# Mutating a minibinder against a *Sodalis* type III secretion apparatus protein

The target was a type III secretion apparatus protein from *Sodalis*, or possibly one domain of it.

Target sequence: MTPLRFANVMRVMYHPVSYLHASRFPSGWHREDQAAHPLLNHWILRHYHCPSDDGADRGDPFYRFLLDNWQRLGDAALLIGAHLLRNRLLSEGRFILLSAPVQSFLALPLPPLTPGALPQEQEEPATTLLQDPDPAAWGAYCLLSMLKRLSPAVYRRACLLFPVEQPLPQQATSLSPSSINLIKMALHHAQYFTR

Starting minibinder: SEDFKVNYEGFTEPEKIILDVLQVAVLGGLNARDILKEAFRMMSKEELNEFYEKMKKKKFPKKYLKLFKEVMKEVEEEQ

Computed backbone of the complex, before any changes:
């Protein structure tokens, strides 16, 4: 294992304080308190029921790609959500309100997502998304439903990237080749948000 | 609540994360020892020995050094 890959695995699996969404910190705790990190990381992993990495996906290039680009998953979710809502955003005149990186992503020849990854009316979290569609929340829901199939260790930790109010999928969905490609394209394009 | 403050200078990022887990394991935190074993399985024996020697040079308390060596031995015996 390369030193960079080892560092990425250790950070994602055992140092969640580095990516925990600000809304999820316990009262009185914050990311900048380095002395608190040992206890805070332990608390995060237990409180949010983050299992140990069972190694089920060792050697899987997509699994490794996710861990190597972990910091971009939030922005990738926004891009995926905008893709899914493209026609609605256009019809409602909201496309022009999207930031330049999002608009440039939507100009790419993007594959569709697997239909099972979409919010379903019969799920309580999905009814909130359907009533007030927001690209970030829609994209996160769909992304998380696909990651739920991949690995419980990855799924539980990926949820930590999003606000505590983020609707969570109850069903896992299959990762089709087109869905994997879309996630990869979104992660690559997310680099344009870091400015 | 800890008398000892870990000096992270000279440790790599993965080693710093391991030191944080080690602090919790010394306190008896649930599953922290298993996390140490998982991390050590990703490292060579040479890397672990260098890490341990750095901890000795930094004068880590004996309870930290003892737990580190116990986990190293457990991982070695599994292989």

Every structure and outcome here was predicted by computation, and none was measured in an assay.

## Mutant 1: I17S

Ile17, in the binder's first helix, lay against target Met10, Arg11, Tyr14 and His15. With I17S under evaluation, the result was a far looser predicted binder than the running best, which was the starting design.

The mutant could not be placed reliably on the target. Serine is small and polar, so it probably could not replace the hydrophobic bulk that isoleucine had buried among these side chains.

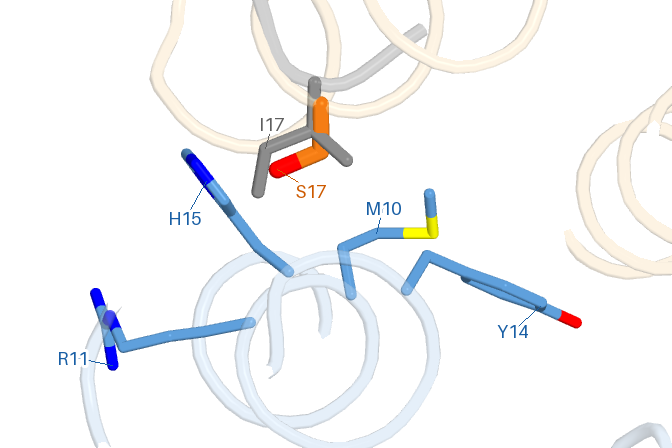
The I17S site, with the old side chain in gray, the new one in orange, and target Met10, Arg11, Tyr14 and His15 in blue. Throughout, dashed lines are the polar contacts of just the one model drawn; some don't hold up in repeat predictions, and the text doesn't count them.

## Mutant 2: Q23F

Gln23, further along the same binder helix, rested on target Pro38. The Q23F variant was predicted to bind the target about as well as the running best.

Phenylalanine also rested on Pro38 and found no further partner, which may explain why the aromatic ring brought no advantage. The mutation was not kept.

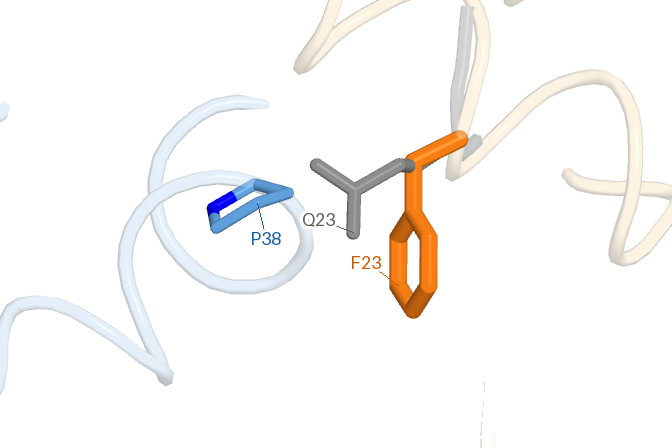
Binder mutation Q23F beside target Pro38.

## Mutant 3: I35T

Ile35, in the binder's second helix, leaned against target Tyr14. For the I35T variant, the modelled interface bound essentially no differently from that of the running best.

Threonine preserved the Tyr14 contact, perhaps because it branches at the same carbon as isoleucine. Elsewhere, binder Val24 reached target Leu39, while binder Met42 lost target Val9. Ile35 was retained.

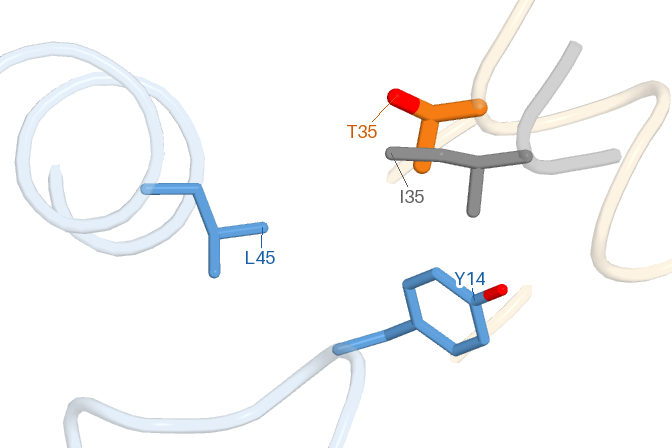
Binder mutation I35T with target Tyr14 and Leu45.

## Mutant 4: L30Q

Leu30, near the start of the binder's second helix, lay against target Arg46. Evaluating L30Q gave a looser predicted binder than the running best.

Glutamine made no lasting contact with the target. Leucine had probably covered the hydrocarbon part of the arginine side chain, and a new hydrogen bond between binder Asp20 and target His15 apparently did not make up for that loss. The starting design remained the running best.

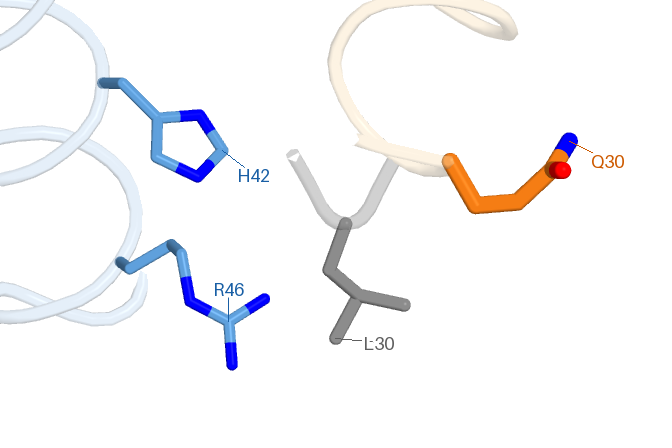
Binder mutation L30Q with target His42 and Arg46.

## Mutant 5: G29Y and L30E

Gly29, in a binder loop, only grazed target His42, and its neighbor Leu30 contacted target Arg46. The variant combining G29Y and L30E was expected to bind more avidly than the running best.

Tyr29 settled against target Leu39 and His42, whereas Glu30 found no steady partner. The added aromatic surface plausibly outweighed the lost leucine contact, but neither mutation was tested alone, so the gain belonged to the pair. Both were carried forward in the new running best.

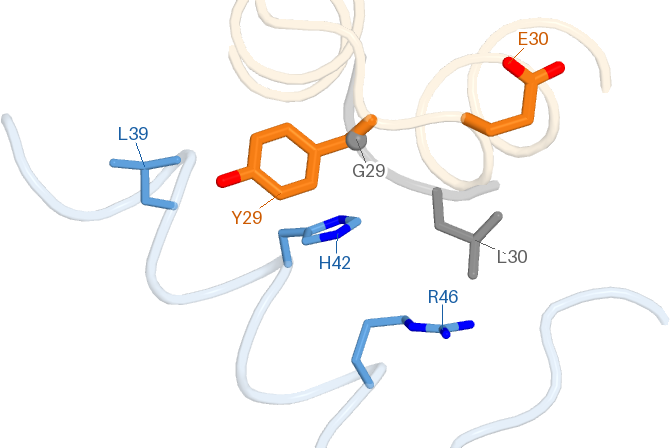
Binder mutations G29Y and L30E with target Leu39, His42 and Arg46.

## Mutant 6: I17D

I17D put aspartate where binder Ile17 met target Met10, Arg11, Tyr14 and His15. For this variant, the interface was predicted to bind far worse than that of the running best.

No dependable bound arrangement emerged. Although aspartate can pair with arginine, here it probably removed hydrophobic packing and introduced a charge that was costly to bury.

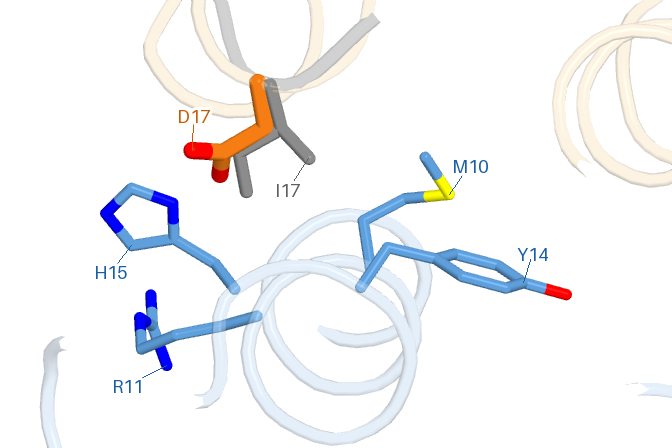
The I17D variant laid onto the earlier design's pose, with target Met10, Arg11, Tyr14 and His15.

## Mutant 7: D20I and Y29W

Asp20, in the binder's first helix, touched target Pro38, while binder Tyr29 lay against target Leu39 and His42. When D20I and Y29W were evaluated together, the computed result was a much looser binder than the running best.

The complex was too uncertain for new contacts to be read. Losing a polar group at position 20, fitting a larger ring at position 29, or both could have been responsible. Neither mutation was kept.

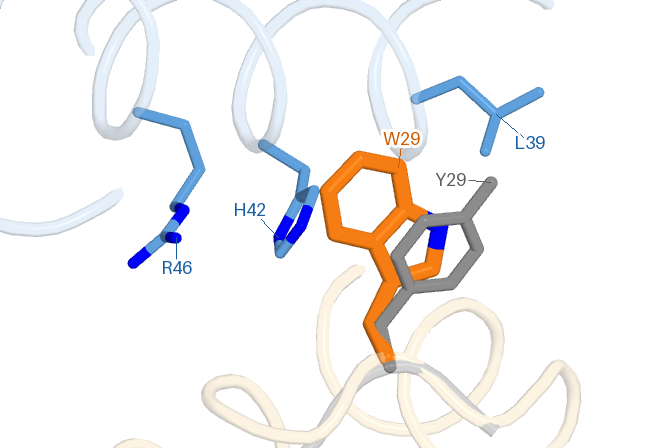
Y29W in the variant laid onto the earlier design's pose, with target Leu39, His42 and Arg46.

## Mutant 8: I18V and A32V

In the binder, Ile18 of the first helix pressed against target Met10, and Ala32 of the second just brushed target His42. The variant with I18V and A32V was predicted to bind far less avidly than the running best, and it was set aside.

The shorter Val18 scarcely reached Met10, while Val32 made fuller contact with His42. Binder Asp20 gained a hydrogen bond to target His15, but binder Met43 lost target Phe6. Looser packing around Met10 and Phe6 may have outweighed the gains, though crowding by Val32 could also have contributed.

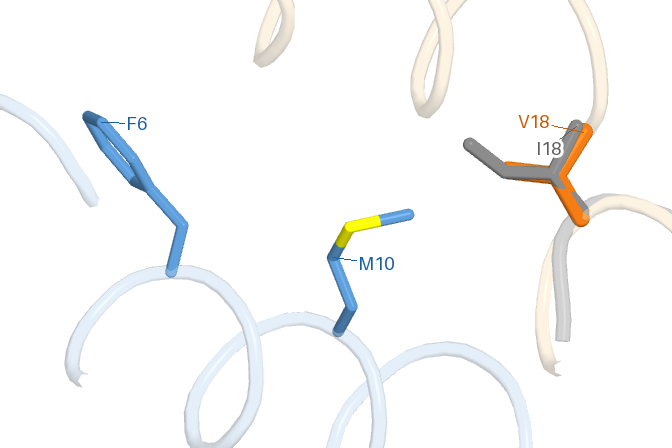
Binder mutation I18V with target Phe6 and Met10.

## Mutant 9: D20L

D20L changed only binder Asp20, the residue beside target Pro38. The modelled interface of this variant bound far worse than that of the running best.

The prediction offered no trustworthy placement of the binder. Leucine resembles aspartate in branching but cannot form side-chain hydrogen bonds, which suggested that polarity mattered here. The Pro38 contact alone did not explain so large a loss.

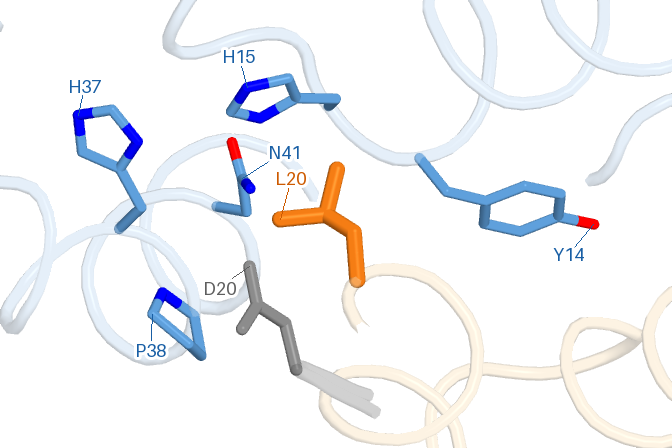
Binder mutation D20L with target Tyr14, His15, His37, Pro38 and Asn41.

## Mutant 10: I17N

I17N placed a neutral amide where binder Ile17 contacted target Met10, Arg11, Tyr14 and His15. The resulting design was predicted to be a far looser binder than the running best.

Its position on the target was unresolved. Serine, aspartate and asparagine had now fared alike, so charge alone could not be the cause. The likelier common factor was the loss of a well-fitting hydrophobic side chain.

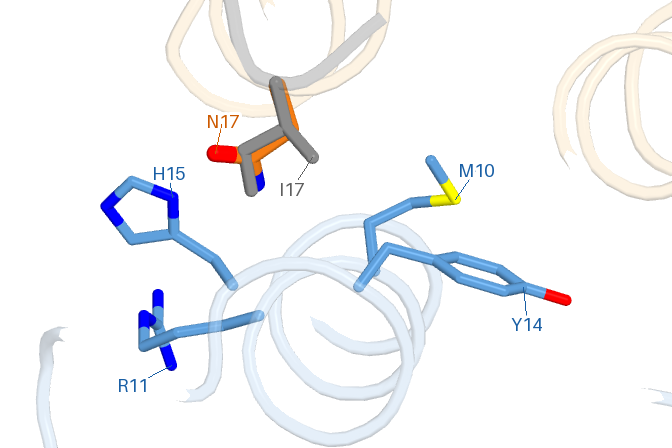
The I17N variant laid onto the earlier design's pose, with target Met10, Arg11, Tyr14 and His15.

## Mutant 11: F4Y

Phe4, in a loop near the binder's amino terminus, made only glancing contact with target Ala35. The F4Y variant was expected to bind about as well as the running best.

Tyrosine had no consistent contact with the target, so its added hydroxyl probably lay too far outside the interface to matter. Phe4 stayed.

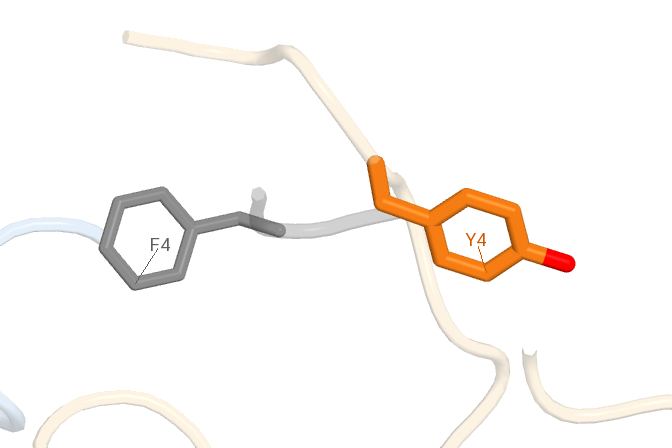
Binder mutation F4Y, with the old binder laid onto the new pose and no target residue near enough to draw.

## Mutant 12: D20H

D20H exchanged binder Asp20, which touched target Pro38, for histidine. For this variant, the computed interface bound much like that of the running best.

Histidine maintained the Pro38 contact. Because it is polar and usually uncharged, the contrast with leucine suggested that this position needed polarity more than a negative charge. The mutation was not carried forward.

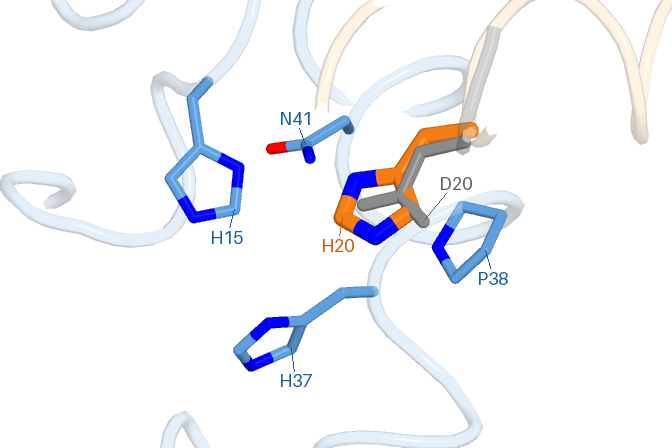
Binder mutation D20H with target His15, His37, Pro38 and Asn41.

## Mutant 13: Q23T and V24Y

In the binder's first helix, Gln23 met target Pro38, and Val24 nestled against target Pro38, Leu39 and His42. Evaluating Q23T with V24Y gave a much looser predicted binder than the running best.

No reliable complex was obtained. Tyrosine may have been too large for the space valine occupied, and threonine is less favorable in a helix than glutamine. The earlier tolerance of phenylalanine at position 23 did not clear threonine, so neither mutation could be singled out.

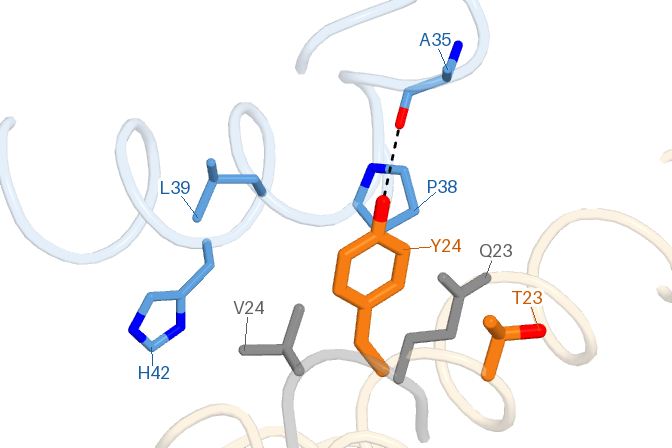
Binder mutations Q23T and V24Y with target Ala35, Pro38, Leu39 and His42.

## Mutant 14: A39Y

Ala39, in the binder's second helix, set its methyl group against target Met10. The A39Y variant was predicted to bind far less avidly than the running best.

The binder's placement became uncertain. Since binder Ile17 and Ile18 also converged on Met10, there was probably no room for a tyrosine ring.

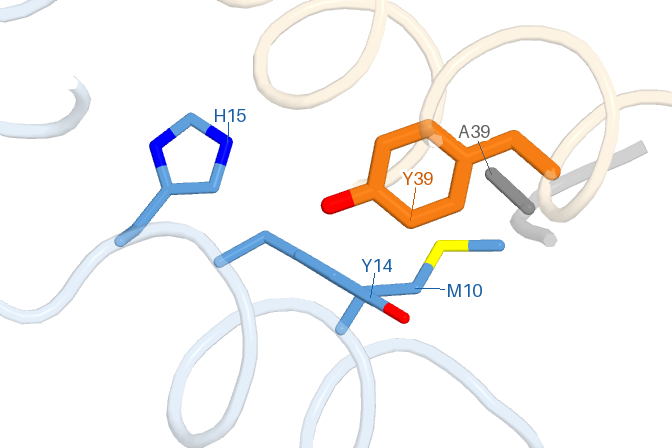
Binder mutation A39Y with target Met10, Tyr14 and His15.

## Mutant 15: E13Q

Glu13, early in the binder's first helix, formed a salt bridge with target Arg11. For the E13Q variant, the interface was predicted to bind worse than that of the running best.

Glutamine held no stable target contact, and binder Pro14 and Met43 both lost touch with target Phe6. Glutamine is nearly the same size as glutamate, so the charge had probably helped anchor this end of the interface. Glu13 was retained.

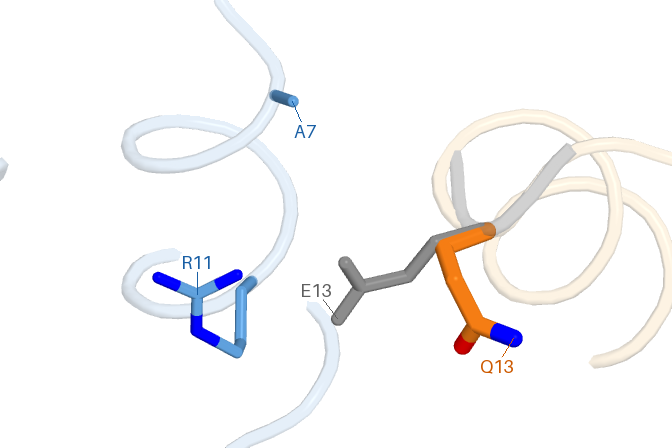
Binder mutation E13Q with target Ala7 and Arg11.

## Mutant 16: N31F

In the running best, Asn31 of the binder's second helix lay against target Arg46. With N31F under evaluation, the result was a tighter predicted binder than the running best.

Phenylalanine kept the Arg46 contact and extended to target His42 and Leu45. Its broad ring probably covered this face of the target helix more fully than the small amide had. The mutation was kept.

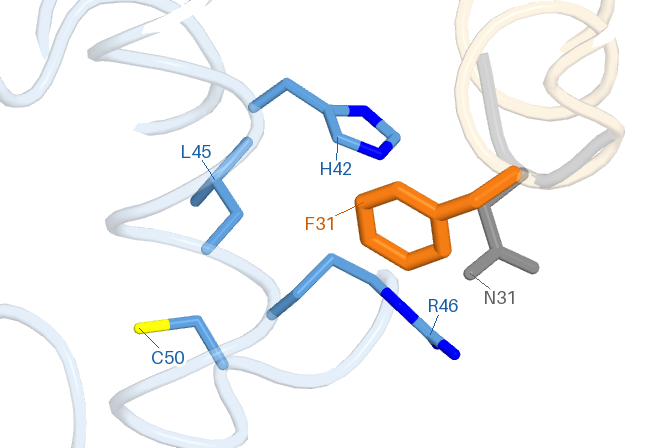
Binder mutation N31F with target His42, Leu45, Arg46 and Cys50.

## The final design: G29Y, L30E and N31F

The best design overall carried G29Y, L30E and N31F. It was predicted to bind far better than the starting design, and its interface was modelled with confidence.

Final sequence: SEDFKVNYEGFTEPEKIILDVLQVAVLGYEFARDILKEAFRMMSKEELNEFYEKMKKKKFPKKYLKLFKEVMKEVEEEQ

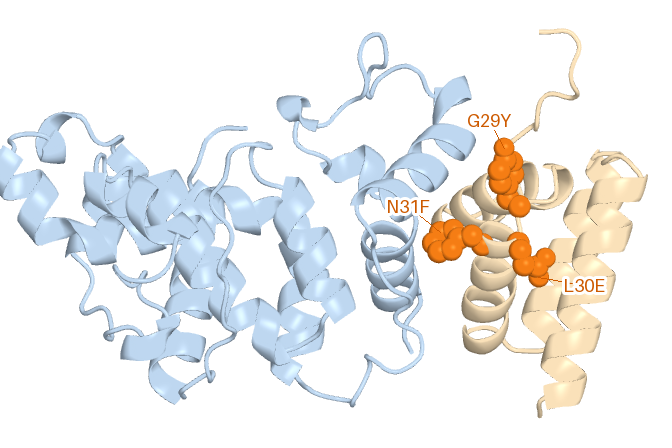
The whole final complex, with the target in pale blue, the binder in pale orange, and side chains that differ from the start as orange spheres.

## What this target wanted from a binder

Around target Met10, the predictions favored closely fitted hydrophobic side chains: isoleucine at binder position 17, a small alanine at 39 and, less certainly, isoleucine at 18. Nearby, they favored a negative charge at binder position 13 to pair with target Arg11. Binder Pro14, Met42 and Met43 covered target Phe6, and binder Glu38 hydrogen-bonded to target Tyr14 and Ser52, although these binder positions were never varied.

Along the target helix bearing His42, the predictions favored aromatic surface, with phenylalanine at binder position 31 and tyrosine at 29, the latter introduced only alongside Glu30. Binder position 20 suited a polar residue, either aspartate or histidine, and a compact valine appeared to suit 24. Positions 4, 23 and 35 each tolerated a substitution without benefit.

The changes to avoid, according to the predictions, were polar residues at binder position 17, leucine at 20, a bulky ring at 39, loss of the charge at 13 and L30Q on its own. D20I with Y29W, I18V with A32V, and Q23T with V24Y were also strongly disfavored, although each was judged only as a pair.